# Side-chain replacements in a minibinder for nucleoside-triphosphatase ENG57_00080

The target is the archaeal nucleoside-triphosphatase ENG57_00080.

Target sequence: MRKILVTGRPRSGKSTLVKRVVEKALGKGMKVGGIMTPELKEGNVRIGFLIVDVFTGESAVMAKSGEGFPRIGKYVVYTENISRLGVNAIRRAVKEADLIIIDEIGKMELLAAPFIDAVKYAVSSEKPFLGTIGVNVDHPLEWELKSRRDVELIFLTRENWYKTYIHVLNMLNLS

Starting binder: MSDDDDDDDDDDYDRDSDDGFTFTKENLRQARALGDDPDGLQEFIEKFGNNSADAFIDWLKRRR

This is the structural model for those sequences.
């Protein structure tokens, strides 16, 4: 099965691409599972991130500005929520979904050791996989995933966005 | 005085964020050339863009 890993700088449209793929797959009656990590905003101000089970729609706070540990930048990271909701979502997707989504494999998510194991489990399954990874996560998992022969790494830019989207749909048989 | 001098409170802009992402004219031209709807793409980003938690999550929940 094809495993697709999309990377790119902030504002290249990685999450927009993932959302569009999810919309297309659901519109074709496929079961889609895994995680997405949308921004949590108050007005126009980003105050954190949620982690969302794509299969069920259930969510929890992944990170939020404030005081505490562990943290990345101004955000306290809620690794227990990643380790419970995020890992459960990924494992459910391996068992029950037609397409596995992991958006994003990033510095915050990688603070949760069980998340790392869940990503490996998903990528090693027989299921189609679409994941995103930050450009500089500085973690051994990055090298492990990028070195797999069954993983196609795609560098997304604003300029190649639409061609990349069509390529991803074709690889996933959603075109 | 040095209590808040720590740059740890700066946001981490290297994390992926679609905030401010827009389609280029070339993206829309390619979509039209391949039979897609450029207006539909623009409506999509207006509804679900900026990686907002409320709109896309609500849409996912309604499909369950």
């Amino acid at each position: 099965m094809r495993k697709i890993l999309v990377t790119g700088r902030p504002r290249s449209g990685k999450s927009t691409l993932v959302k569009r793929v999810v919309e297309k797959a659901l519109g074709k009656g496929m079961k889609v599972g895994g995680i997405m990590t949308p921004e949590l905003k108050e007005g126009n101000v980003r105050i954190g991130f949620l982690i969302v089970d794509v299969f069920t729609g259930e969510s929890a706070v992944m990170a939020k500005s404030g005081e505490g540990f562990p943290r990345i930048g101004k955000y306290v990271v809620y690794t227990e929520n990643i380790s419970r909701l995020g890992v459960n979502a990924i494992r459910r997707a391996v068992k029950e979904a037609d397409l596995i989504i992991i958006d994003e494999i990033g510095k915050m998510e990688l603070l949760a050791a069980p998340f790392i194991d869940a990503v490996k489990y998903a990528v090693s399954s027989e299921k189609p996989f679409l994941g995103t990874i930050g450009v500089n996560v500085d973690h051994p998992l990055e090298w492990e995933l990028k070195s797999r022969r069954d993983v196609e790494l795609i560098f997304l830019t604003r300029e190649n966005w639409y061609k990349t989207y069509i390529h991803v749909l074709n690889m996933l048989n959603l075109s | 005085m040095s209590d808040d001098d720590d740059d740890d409170d700066d946001d981490d802009y290297d994390r992926d964020s679609d905030d401010g992402f827009t389609f280029t004219k070339e993206n829309l031209r390619q979509a039209r050339a391949l039979g897609d709807d450029p207006d539909g793409l623009q409506e999509f980003i207006e509804k679900f863009g900026n990686n907002s938690a409320d709109a896309f999550i609500d849409w996912l929940k309604r499909r369950r």

All structures and binding effects described here are computed, not measured.

Round 1. What happens with T24→S in a binder loop and A53→G in its helix 4? Result: predicted binding is about the same, and the starting design remains the parent. Each replacement removes a methyl group. S24 only grazes the target's R158, which threonine packed against, and G53 gives up alanine's packing on the target's P38 and L50 and its backbone hydrogen bond to E39. These contacts seem to be dispensable here.

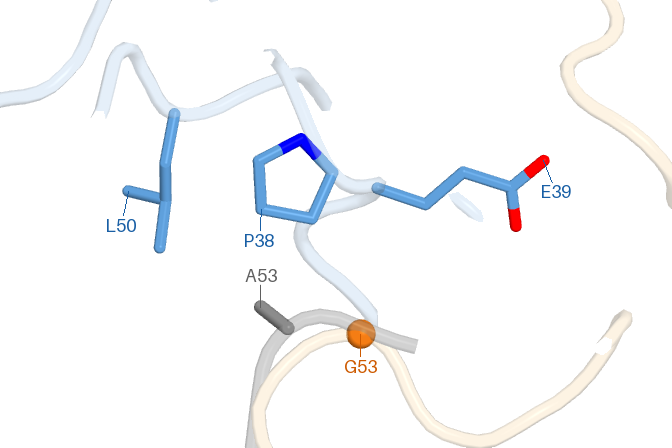
A53→G with the target's P38, E39 and L50; close-ups show the old side chain in gray, the new in orange and target residues in blue. Here and below, any dashes link polar atoms that lie close in one sampled model; the text goes by what most predictions agree on, which may be fewer bonds.

Round 2. How does the binder fare with L41→I in helix 3 and N51→A in a loop? Result: it is predicted to bind far more weakly, so the parent stays. I41, branched closer to the backbone, hardly reaches the target's R20 and Y162, where leucine packed. N51 hydrogen-bonded to the target's K19, packed on P38 and paired backbones with E39, while alanine holds no lasting contact. Either loss could be responsible.

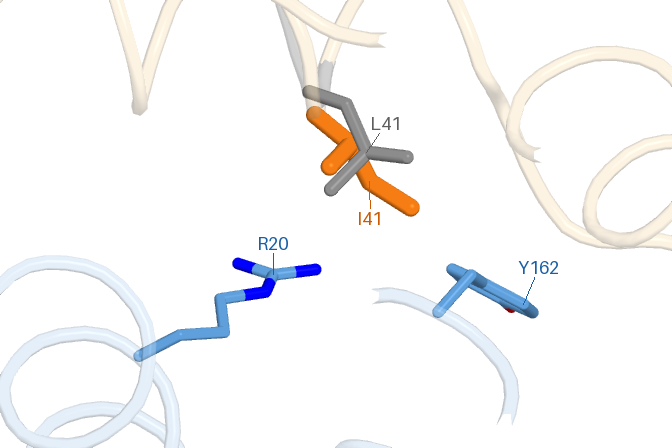
L41→I with the target's R20 and Y162.

Round 3. What about A31→E in helix 2 with N51→D? Result: the modelled interface deteriorates sharply, and both are dropped. E31 still packs on the target's Y162. D51 has nearly the shape of asparagine, yet keeps only a faint contact with the target's K19. Together with round 2, this suggests that position 51 prefers a neutral amide, though neither round tests it alone.

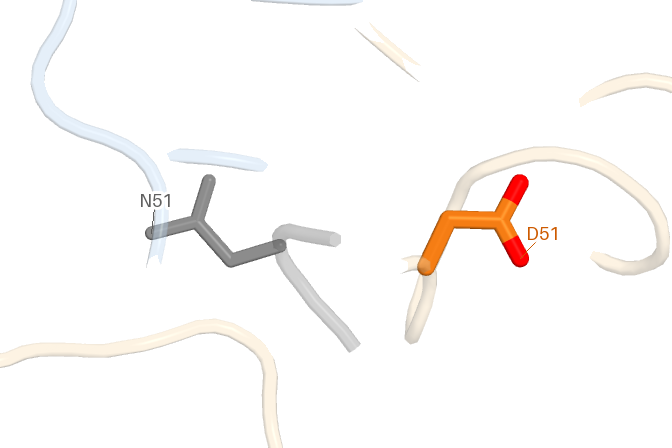
N51→D, with the old binder laid onto the new pose and no target residue near enough to draw.

Round 4. What follows from D16→S in the long loop before helix 2 and W59→F in helix 4? Result: the variant is predicted to bind more tightly and becomes the parent. D16 packed on the target's K14 but put a negative charge beside its E104. Neutral serine hydrogen-bonds to E104 instead, plausibly turning repulsion into attraction. The smaller ring of F59 still covers the target's E23 and L26, and may also contribute.

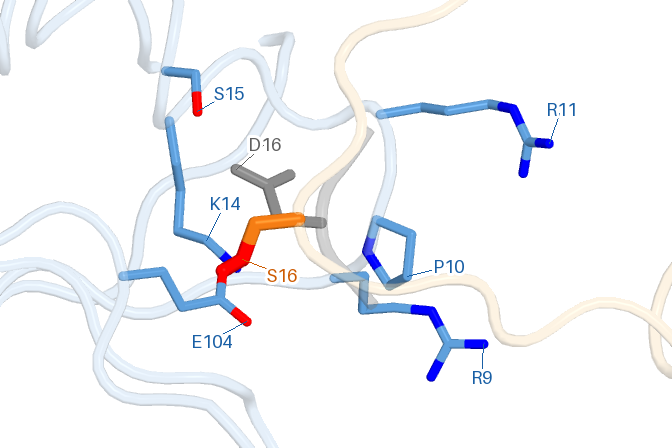
D16→S with the target's R9, P10, R11, K14, S15 and E104.

Round 5. How do D12→E in helix 1, A31→V and the loop replacement N50→Q affect the binder? Result: predicted binding is much weaker, and the parent is kept. Position 12 has no stable target contact either way, V31 packs on the target's Y162 as alanine did, and position 50 stays at the fringe near the target's K41. The contacts do not explain the drop.

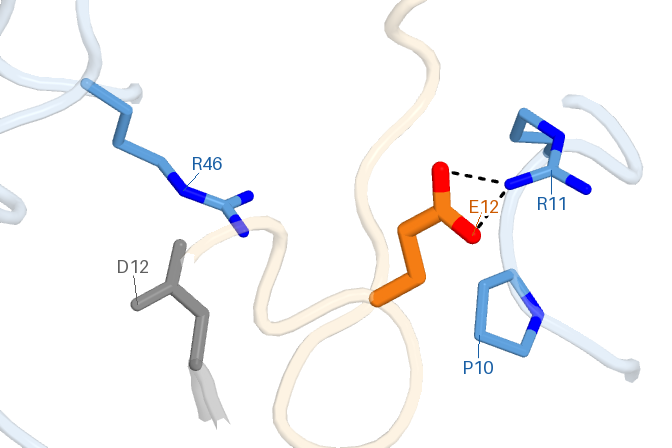
D12→E with the target's P10, R11 and R46, the old binder laid onto the new pose.

Round 6. What do Y13→L and D14→G do in the long loop? Result: the modelled interface is about as good as before, and neither is adopted. Leucine keeps tyrosine's packing on the target's I72 and Y75, trading contacts with R46, K107 and M108 for one with F49. Glycine gives up packing on the target's P10 and a salt bridge to R11. The changes may be minor or may offset each other.

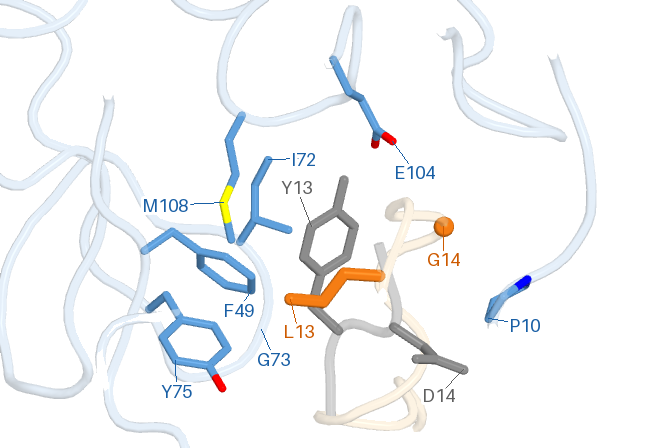
Y13→L and D14→G with the target's P10, F49, I72, G73, Y75, E104 and M108.

Round 7. What if D14→G comes with S17→T in the same loop and K61→R in helix 4? Result: predicted binding is essentially unchanged, as is the parent. G14 again forfeits its bridge to the target's R11. T17 keeps serine's bonds to the target's R11 and E39 and also reaches P10 and R46, while R61 adds a hydrogen bond to the backbone of the target's G57. Extra contacts need not bring a net gain.

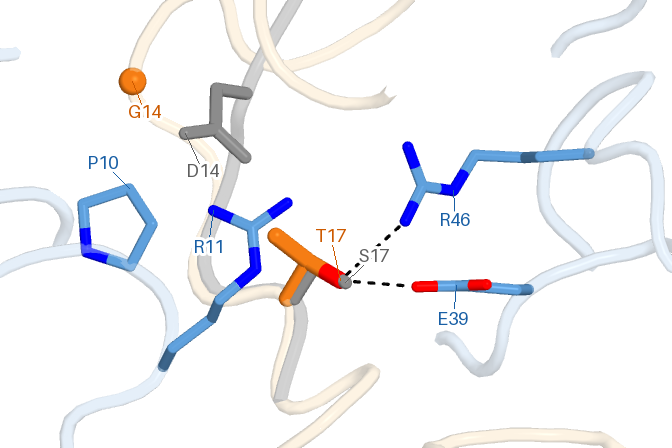
S17→T and D14→G with the target's P10, R11, E39 and R46.

Round 8. How does the binder respond to D36→M in a loop, G40→M in helix 3 and R64→K at its end? Result: the modelled interface deteriorates greatly, with no reliable placement of the binder, so the parent stands. D36 formed a salt bridge with the target's R20 and a hydrogen bond to Y162, roles methionine cannot fill. G40 lay at the edge of the target's R20, and R64 rested on its F55 and T56. Losing the aspartate is a plausible cause, but an unproven one.

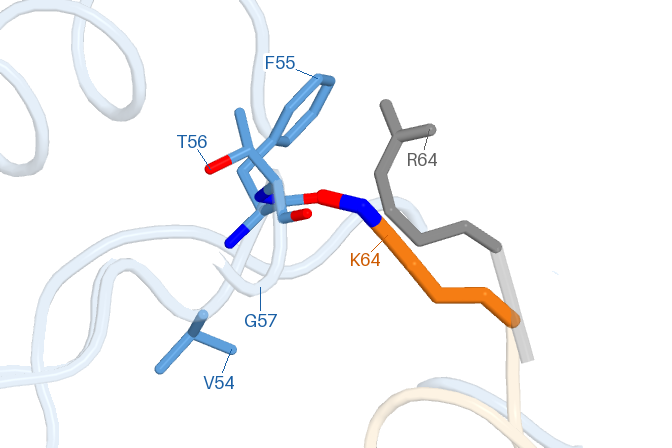
R64→K with the target's V54, F55, T56 and G57.

Round 9. What comes of F21→S in the long loop and G49→D in helix 3? Result: the variant is predicted to bind far more weakly and is discarded; its position on the target is uncertain. The ring of F21 lay across the target's S12, G13, T16, R158 and W161, a surface much too broad for serine to cover. Aspartate also brings bulk and charge where G49 just brushed the target's T16, which may add to the damage.

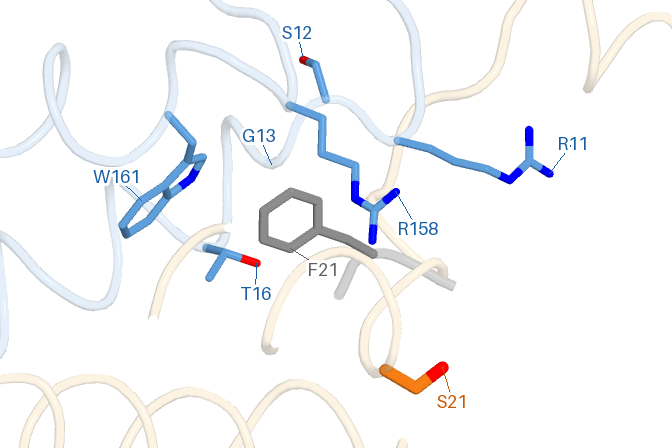
F21→S with the target's R11, S12, G13, T16, R158 and W161, the variant laid onto the earlier design's pose.

Round 10. What about F21→M together with F44→W and F48→I in helix 3? Result: predicted binding is weaker, and the parent remains. Methionine retains most of the ring's contacts but loses the target's S12. W44 still packs on the target's K19 and R20, reaches T16 and hydrogen-bonds to E23. I48 lacks the backbone hydrogen bond F48 made to the target's K19. Flexible or branched chains may fit less well than the flat rings they replace.

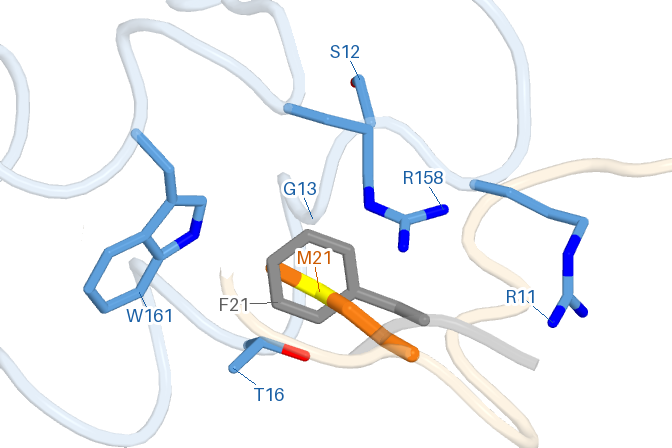
F21→M with the target's R11, S12, G13, T16, R158 and W161.

Round 11. What is the effect of T22→W and F23→V in the long loop, plus R63→I in helix 4? Result: the modelled interface deteriorates, and none is kept. W22 packs on the target's R158 but loses threonine's hydrogen bonds to it. V23 no longer reaches the target's W161. I63 packs on the target's E23 as well as L26, which apparently does not compensate for the losses.

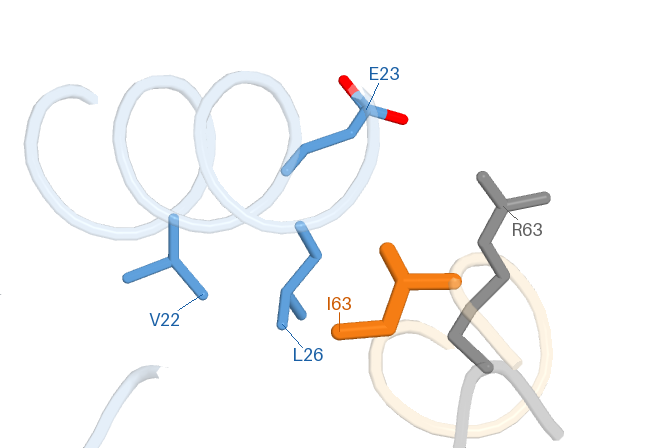
R63→I with the target's V22, E23 and L26, the old binder laid onto the new pose.

Round 12. How do L34→H in helix 2, G40→E and F56→W in helix 4 fare? Result: the modelled interface improves, and all three pass into the new parent. H34 extends leucine's packing on the target's Y162 to I166. E40 forms a salt bridge with the target's R20, which glycine could not, although it also lies near the like-charged E23. W56 sets a larger ring on the same target residues, K19, V22 and M36. Any of these could supply the gain.

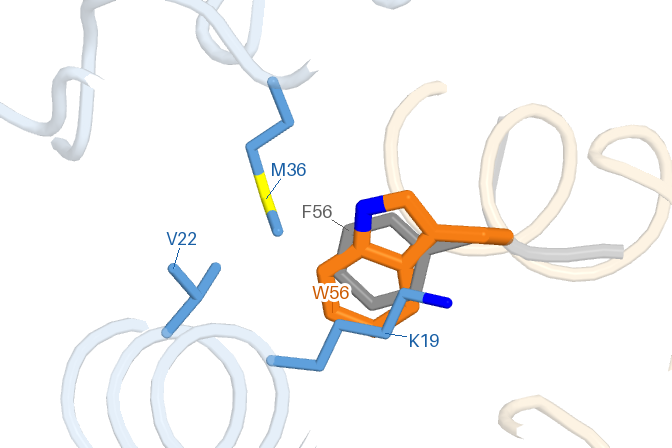
F56→W with the target's K19, V22 and M36.

Round 13. What happens when D14→G and K61→R are joined by Q30→E in helix 2? Result: predicted binding stays about level, and the parent is retained. In this parent, D14 already has little contact with the target. E30 keeps glutamine's packing on the target's Y162 and K163 and adds a salt bridge to K163, and R61 again bonds to the target's G57. Such surface bonds may gain little because water competes for them.

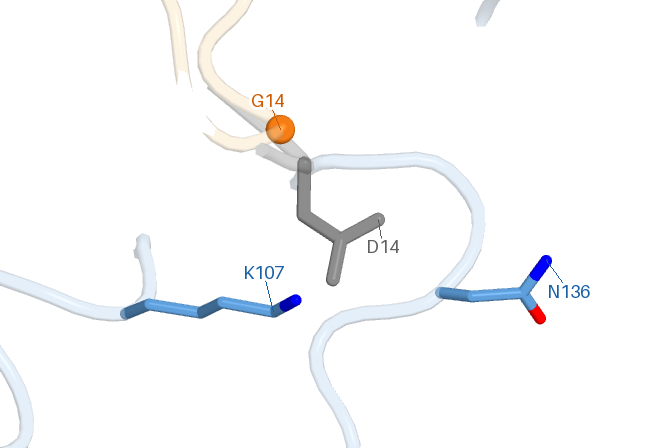
D14→G with the target's K107 and N136.

Round 14. What do the loop replacements D19→E, D36→S and R64→M bring? Result: this variant is predicted to bind more weakly and is set aside. E19 loses aspartate's salt bridge to the target's K41 while staying near the negative E39, so it may keep the repulsion without the compensation. S36 preserves the hydrogen bond to the target's Y162, and M64 still packs on the target's T56.

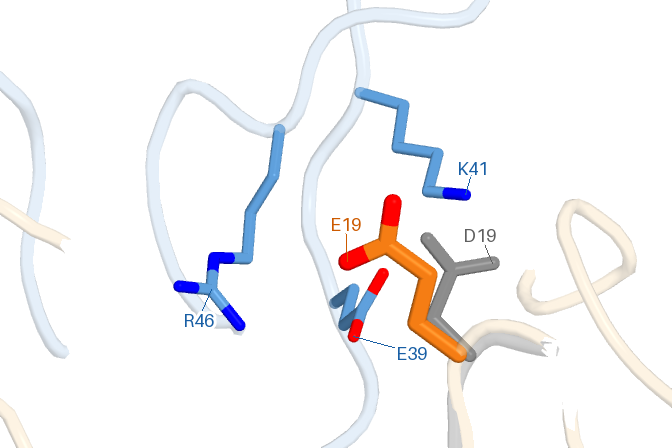
D19→E with the target's E39, K41 and R46.

Round 15. How about Y13→L with D19→P and G49→T? Result: the binder is predicted to bind more tightly, and this variant becomes the parent. Y13 only skimmed the target's K107 in the previous model, whereas leucine packs on its F49 and Y75. P19 also forgoes the bridge to the target's K41, but removes the charge near E39 and packs on R11 and E39; it may stiffen the loop too. T49 adds a hydrogen bond to the target's T16. The credit cannot be divided among them.

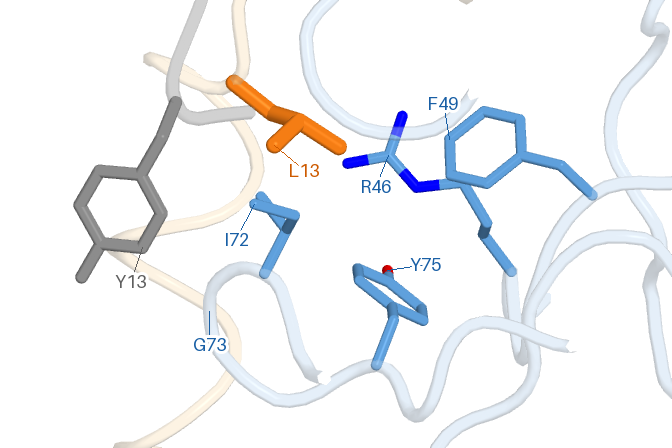
Y13→L with the target's R46, F49, I72, G73 and Y75.

Round 16. What follows from T22→D, F23→E and Q30→D? Result: the modelled interface deteriorates markedly, so the parent is unchanged. D22 and E23 on the binder lose their hold on the target's R158 and W161, and the shorter D30 keeps the target's Y162 but not K163. Acids might seem suited to nearby arginine and lysine, but, as in round 11, the original hydrogen bonds and aromatic packing appear to matter.

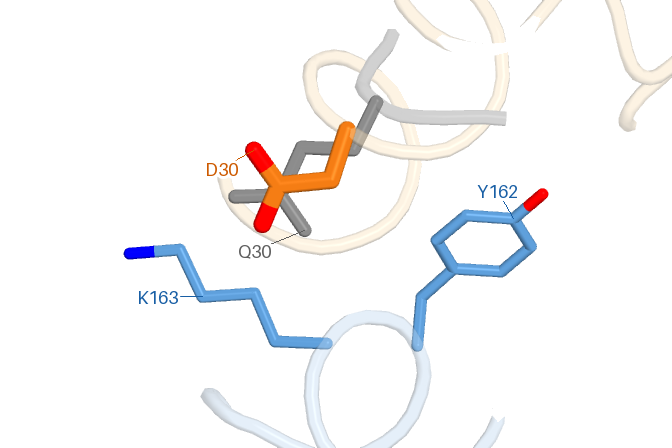
Q30→D with the target's Y162 and K163.

Round 17. What is the effect of P19→M with F44→W? Result: weaker binding is predicted, and both are dropped. M19 packs on the target's E39 and K41 but leaves R11. Nearby, the binder's S16 loses hydrogen bonds to the target's S15, perhaps because the loop shifts without proline. W44 again adds packing on the target's T16 and a hydrogen bond to E23, and again the variant carrying it falls short.

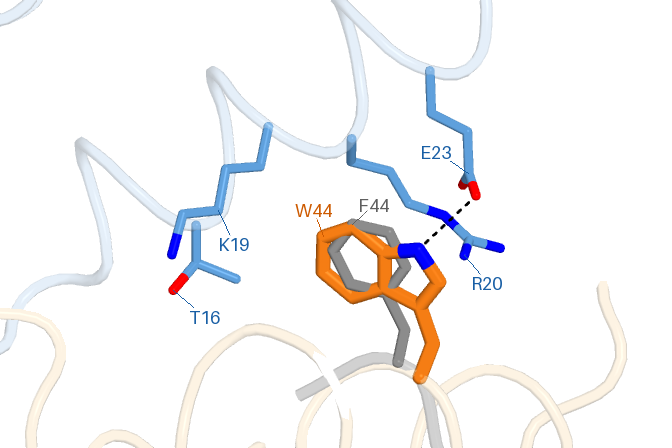
F44→W with the target's T16, K19, R20 and E23.

The best design is the parent from round 15, carrying Y13→L, D16→S, D19→P, L34→H, G40→E, G49→T, F56→W and W59→F. It is predicted to bind far more tightly than the starting design, and its modelled interface is confident.

Final binder: MSDDDDDDDDDDLDRSSDPGFTFTKENLRQARAHGDDPDELQEFIEKFTNNSADAWIDFLKRRR

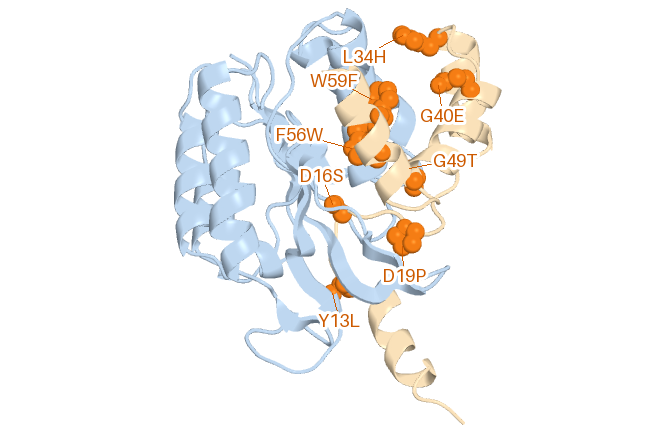
The final complex, with the target in pale blue, the binder in pale orange and side chains that differ from the start as orange spheres.

What does this target want from a binder? Since replacements always came in groups, the lessons are inferences. In the long loop, the predictions favor neutral residues beside the target's acids: serine at 16 near E104 and proline at 19 near E39. They also favor leucine at 13 on the target's F49 and Y75, phenylalanines at 21 and 23 against its W161, and threonine at 22 bonding to its R158. The binder's R15 and D18, never replaced, supply salt bridges and hydrogen bonds.

Along the helices, the predictions favor A31, H34 and L41 around the target's Y162, glutamate at 40 facing its R20, and threonine at 49 by its T16. Rings at 44, 56 and 59 cover the target helix running from K19 to L26, with phenylalanine favored at 44. They also favor keeping D36, F48 and N51, although N51 makes no steady contact in the final model. Binder positions 14 and 61 appear tolerant. The changes to avoid are shrinking the rings at 21 and 23, placing acids at 22 and 23, and adding bulk or charge merely to gain a contact.